# Fitting a minibinder to a bacterial PIN domain

An isoleucine on a helix of the target, a bacterial PIN domain-containing protein, met both the sheet and the helix of a 73-residue minibinder. Each candidate below was made from the working design, the best so far, and compared with it. All structures and shifts in binding were computed predictions, and none was measured.

Target sequence: MSYLLDTHVFLWALSNPDRIRSEIRALILNPLYPVFISAISAVEISIKQTLGKLQAPNNLEQEIEKRGFQTLALEYRHGARLRHLPNHHQDPFDRLLLAQALEESLTLITHDKKLTSYSAKVLLT

Starting binder: MRITVEVVEREKNGSVYYVLIIEKTDDNGDTIFRFEMRVSSKEIVELLVKIVLEYLKDEGQPVEYRYRKEIVN

Computed backbone of the complex, before any changes:
Amino acid sequence: MSYLLDTHVFLWALSNPDRIRSEIRALILNPLYPVFISAISAVEISIKQTLGKLQAPNNLEQEIEKRGFQTLALEYRHGARLRHLPNHHQDPFDRLLLAQALEESLTLITHDKKLTSYSAKVLLT
Amino acid sequence: MRITVEVVEREKNGSVYYVLIIEKTDDNGDTIFRFEMRVSSKEIVELLVKIVLEYLKDEGQPVEYRYRKEIVN
Repeated sequence: MSYLLDTHVFLWALSNPDRIRSEIRALILNPLYPVFISAISAVEISIKQTLGKLQAPNNLEQEIEKRGFQTLALEYRHGARLRHLPNHHQDPFDRLLLAQALEESLTLITHDKKLTSYSAKVLLT
Repeated sequence: MRITVEVVEREKNGSVYYVLIIEKTDDNGDTIFRFEMRVSSKEIVELLVKIVLEYLKDEGQPVEYRYRKEIVN
């Protein structure tokens, strides 16, 4: 099984791991399971830092590498997948992360209960 | 305070790529925060710009969007 962390779960893994359920935390620490961090999370973090809505480390790529996570690039097919998602009221970054997870057959780990309505491949923490 | 979103189209050795730049400057024009990301696809950078501008609009944040081209030697 391969996982994609949403932006907030990624930040929790860096700074507040106790906010991640213990069974989920064990999954993302297991080296047998690939864990991805999307380029879209870098954009989301940048915008929210600009607005003063969150704080994050300066070198996200270093933090990703340090934890054995992998970066995941954004491709045209991920954006194209958005057209086929039901339009529920939610953050546009989360919609694109979900589209990317679906297109790449990844299990999305999120704190947002609303995302579970899209797919069984969403793991709530 | 002002926030700008800029796309720079760069041509190097016959190849074209894009740089998405998100920058916050103070009233003196000094950079408070700057994010840059290289993007190889025009369609992806346009999607990212759309998402970023819609998000900033929904947050009530004035933003200036710029596009420019560069040739890199």

## I22L

I22L, in the binder's second strand, improved predicted binding and was kept. Isoleucine had touched target I47, whereas leucine reached S46 as well. The two side chains are equal in size, so the gain probably came from shape: leucine branches farther from the backbone.

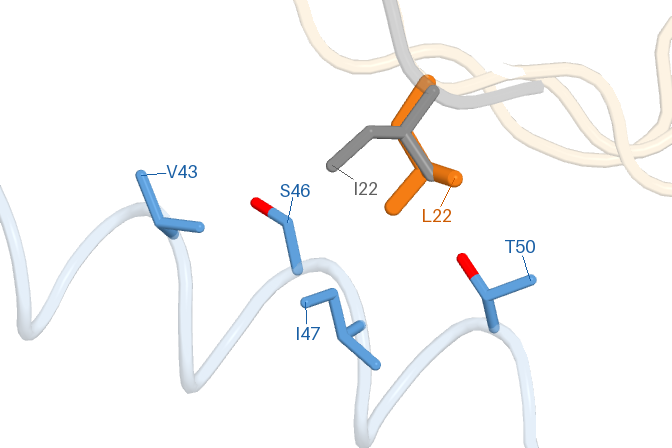
I22L beside target V43, S46, I47 and T50, with the old side chain gray, the new one orange and target residues blue. The close-ups each come from a single predicted structure, whose polar contacts are dashed; only those that persist from model to model count as bonds in the text.

## L22V

Shortening the same side chain with L22V reduced predicted binding. Valine still met target I47 but no longer S46, and binder F35 lost target A42. This suggested that leucine's reach mattered, and L22 stayed.

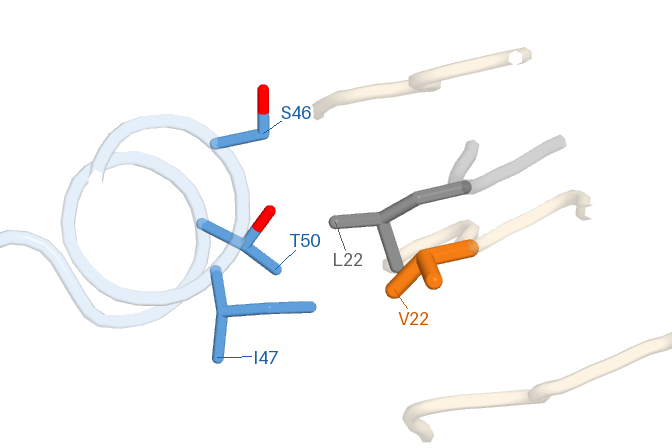
L22V with target S46, I47 and T50.

## L20F and F33H

Together, L20F and F33H gave a predicted gain. In the third strand, phenylalanine 33 had rested against target S46 and Q49; histidine formed a hydrogen bond to S46 and lay against Q49 and T50. A polar ring plausibly suited this polar patch. Position 20, in the second strand, had no steady target contact before or after, although an indirect contribution remained possible. Both changes entered the working design.

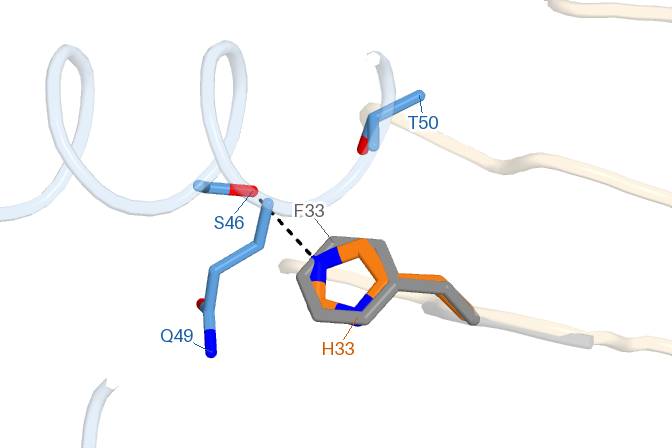
F33H with target S46, Q49 and T50.

## I44H and E59D

A large predicted loss followed I44H and E59D, both in the binder's helix. Histidine kept isoleucine's contacts with target L74, E75 and Y76 and added hydrogen bonds to the backbone of L74 and Y76. The shorter aspartate preserved the salt bridge to target K53 but lost L51. The cost of burying a polar ring, the lost packing, or both may have outweighed the new bonds. Neither change was kept.

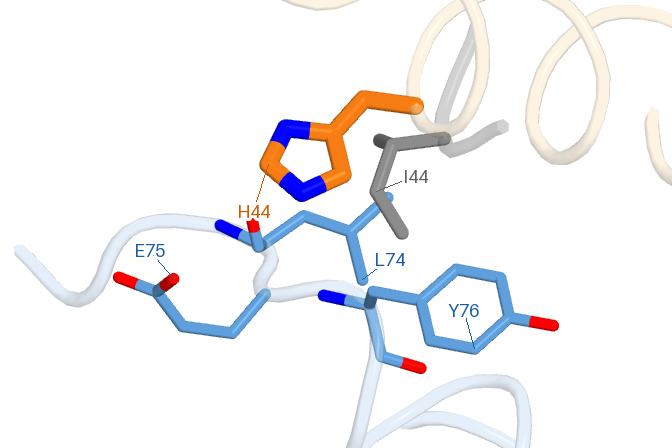
I44H with target L74, E75 and Y76.

## V16I, D30E and I44V

Predicted binding was essentially unchanged by V16I, D30E and I44V. Binder positions 16, in the second strand, and 30, in a loop, made no steady target contact, while valine 44 touched target L74, E75 and Y76 as isoleucine had. The working design stayed as it was.

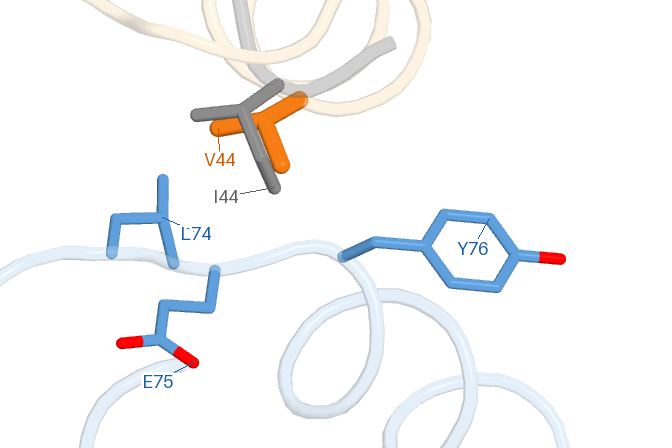
I44V with target L74, E75 and Y76.

## F35W

F35W, in the third strand, reduced predicted binding. Tryptophan retained contact with target A42, V43 and S46 and added a hydrogen bond to S46. However, binder H33 lost its own bond to that serine and its contact with target Q49, and binder E59 left target L51. The larger ring apparently disturbed its neighbors, and F35 was retained.

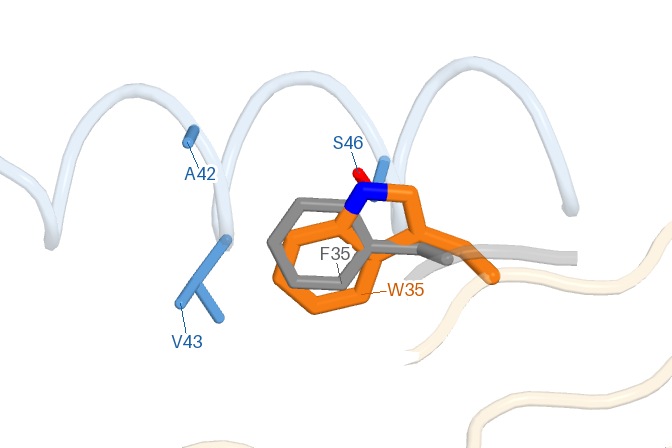
F35W with target A42, V43 and S46.

## K24A and L56Q

The candidate carrying K24A and L56Q showed a large predicted loss and was set aside. In the second strand, lysine had lain against target T50 and hydrogen-bonded to its backbone; alanine scarcely reached it. In the helix, glutamine still met target L51 but placed a polar amide beside a hydrophobic side chain. Other contacts rearranged too, and either change could have been responsible.

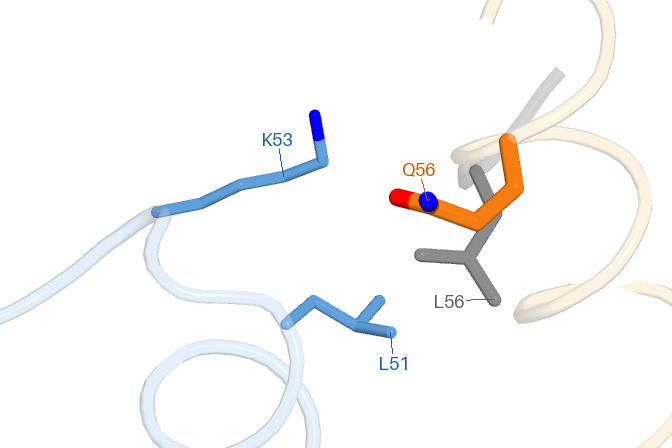
L56Q with target L51 and K53, the old binder superimposed on the new pose.

## K24E, F35Y and L47Q

Combining K24E, F35Y and L47Q sharply reduced predicted binding, so none was kept. Glutamate touched target T50 but lacked lysine's hydrogen bond, while tyrosine preserved phenylalanine's contacts. In the binder's helix, glutamine 47 exchanged hydrophobic packing with target L96 for contact with G79 and a bond to its backbone. Binder H33 also lost target Q49 and T50. The missing bond and packing offered likely, but inseparable, explanations.

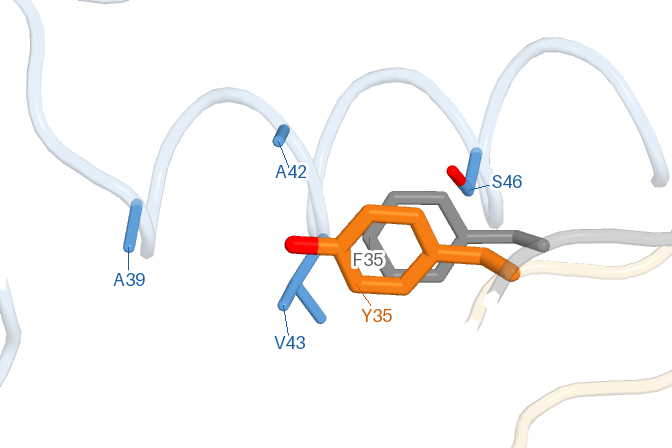
F35Y with target A39, A42, V43 and S46.

## I3L, L47T and E59A

I3L, L47T and E59A produced a predicted loss and were discarded. Leucine 3, in the first strand, still touched target T50. Threonine 47 lost target L96, and alanine 59 gave up the salt bridge, only grazing target L51 and K53. Binder H33 lost its contacts as well. The two shortened side chains probably left the helix less well anchored.

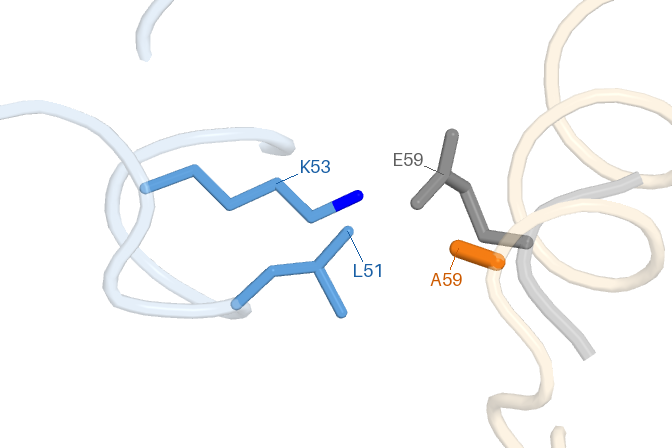
E59A with target L51 and K53.

## I44F and Y55M

Predicted binding was greatly reduced by the helix changes I44F and Y55M, and neither was adopted. Phenylalanine kept target L74 but traded E75 and Y76 for G79 and L96, while binder L48 lost target L74. Methionine held target I47 and F93 but not L51. Crowding at position 44 was a plausible cause, though it was not isolated.

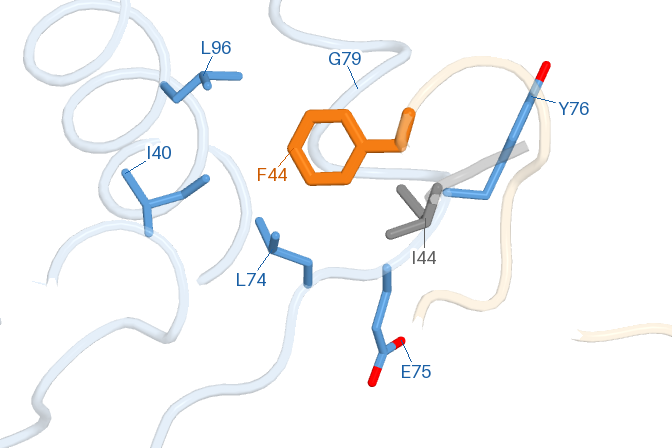
I44F with target I40, L74, E75, Y76, G79 and L96.

## I44V

On its own, I44V left predicted binding about the same. Valine again covered target L74, E75 and Y76. Elsewhere, binder Y55 gained target P92, while binder H33 and I51 lost target T50 and F93, respectively. A smaller branched hydrophobic residue seemed sufficient but offered no advantage, so I44 remained.

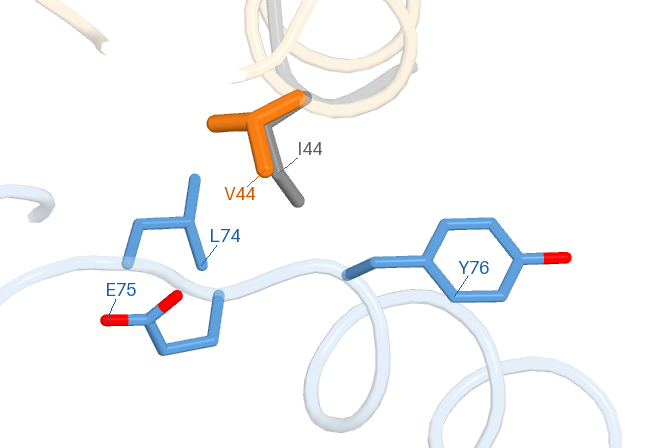
I44V alone, with target L74, E75 and Y76.

## S40T, Y55H and P62T

S40T, Y55H and P62T improved predicted binding, and all were carried forward. Binder loop positions 40 and 62 had no steady target contact in either form. Histidine 55 kept tyrosine's contacts with target I47 and F93 but lost L51, just as methionine had. The contacts therefore did not explain the gain, and no single change could be credited.

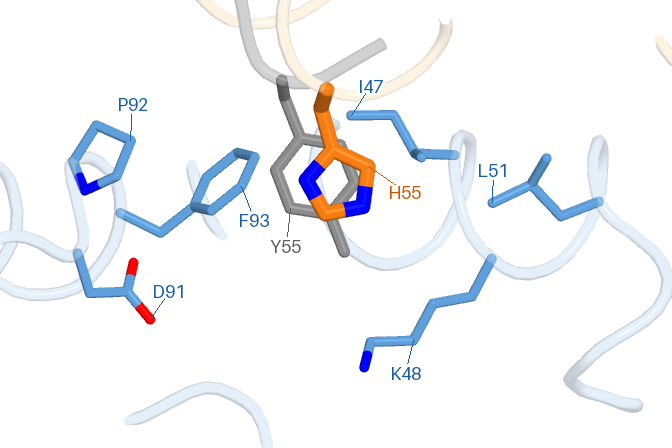
Y55H with target I47, K48, L51, D91, P92 and F93.

## S41G

The loop change S41G brought a predicted loss. Serine had rested against target Y76, whereas glycine made no steady contact. Removing the side chain may have both uncovered the ring and loosened the loop. S41 stayed.

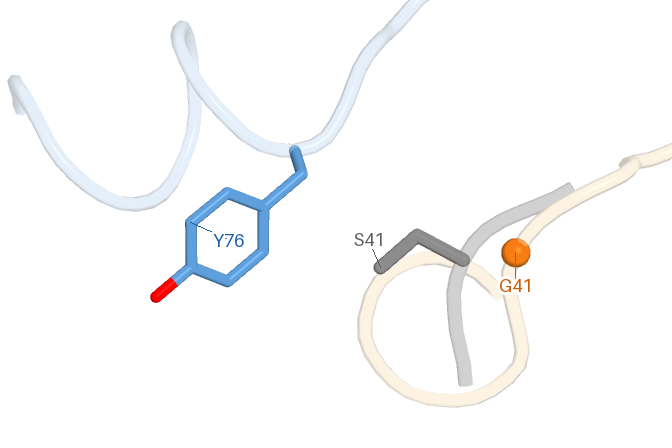
S41G with target Y76.

## F35L and E59Y

With F35L and E59Y, predicted binding was reduced, and the working design stood. Leucine still touched target A42, V43 and S46, though without a flat aromatic face. Tyrosine lay against target L51 and K53 but could not form the salt bridge, and binder H33 lost target T50. Losing either the ring or the charge might have accounted for the result.

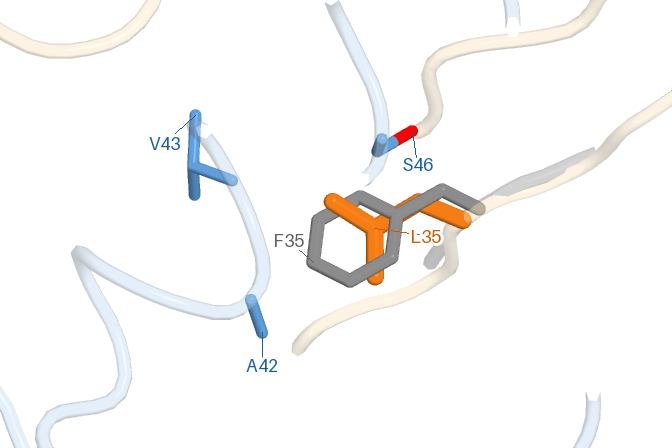
F35L with target A42, V43 and S46.

## H33N

H33N made no appreciable difference to predicted binding and was not adopted. Histidine, by now without its bond to target S46, had lain against Q49 and T50; asparagine instead hydrogen-bonded to T50. One polar side chain apparently stood in for the other.

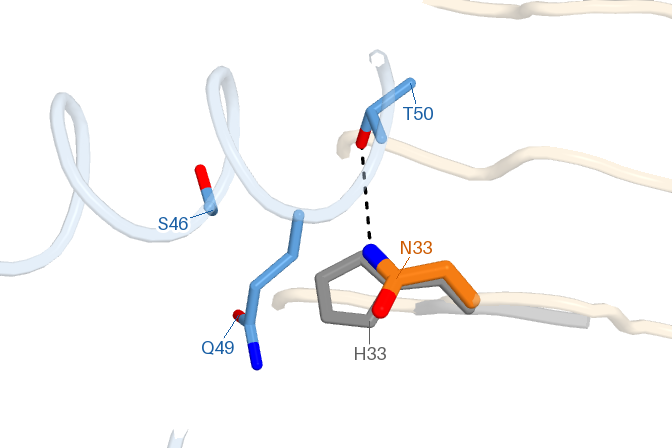
H33N with target S46, Q49 and T50.

## L56P

L56P caused a large predicted loss and was rejected. Leucine had covered target L51, whereas proline only brushed K53. The binder shifted, and despite new contacts, including a salt bridge from its E43 to target R83, its I3, L22 and H33 lost target T50, S46 and Q49, respectively. Proline cannot donate a backbone hydrogen bond and probably distorted the helix.

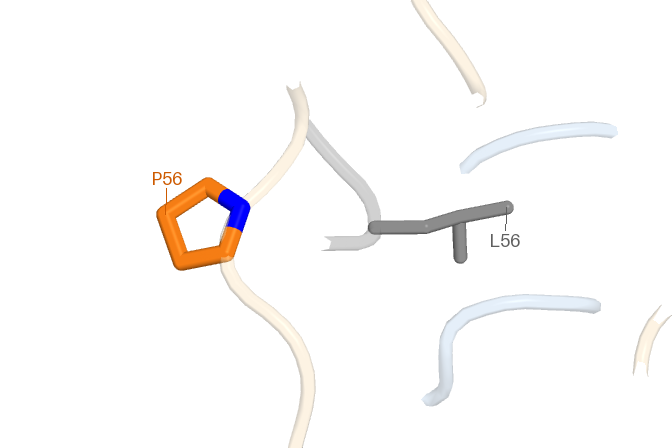
L56P, with the old binder superimposed on the new pose.

## The final design and what the target favored

The best design carried L20F, I22L, F33H, S40T, Y55H and P62T. Its predicted binding was greatly improved over the start, and its interface was modelled with confidence.

Final binder: MRITVEVVEREKNGSVYYVFILEKTDDNGDTIHRFEMRVTSKEIVELLVKIVLEHLKDEGQTVEYRYRKEIVN

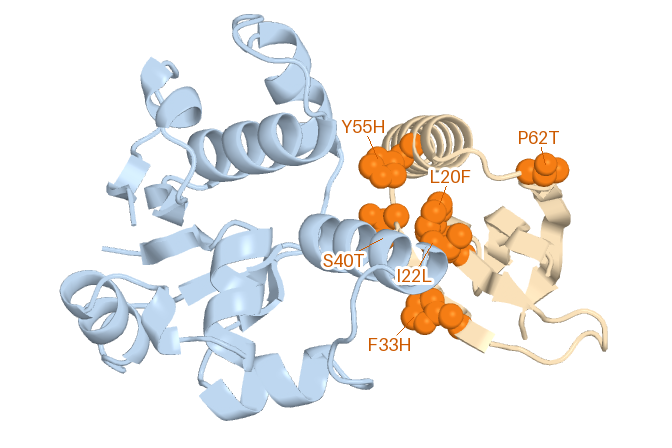
The final complex, with the target pale blue, the binder pale orange and side chains differing from the start as orange spheres.

On the binder's sheet, the predictions favored leucine at 22 against target S46 and I47, phenylalanine at 35 over target A42, V43 and S46, and histidine or asparagine at 33 beside target T50. Binder K24, bonded to that threonine's backbone, also appeared worth keeping.

Along the binder's helix and adjoining loop, they favored serine at 41 and isoleucine or valine at 44 near target Y76, leucines at 47 and 56 against target L96 and L51, histidine at 55 against target I47 and F93, and glutamate at 59 paired with target K53. Support for positions 24, 47, 55 and 59 came only from combined changes.

The predictions argued against valine at 22, tryptophan at 35, glycine at 41, proline at 56 and, less certainly, rings at 44. New hydrogen bonds did not ensure a predicted gain when existing packing was lost.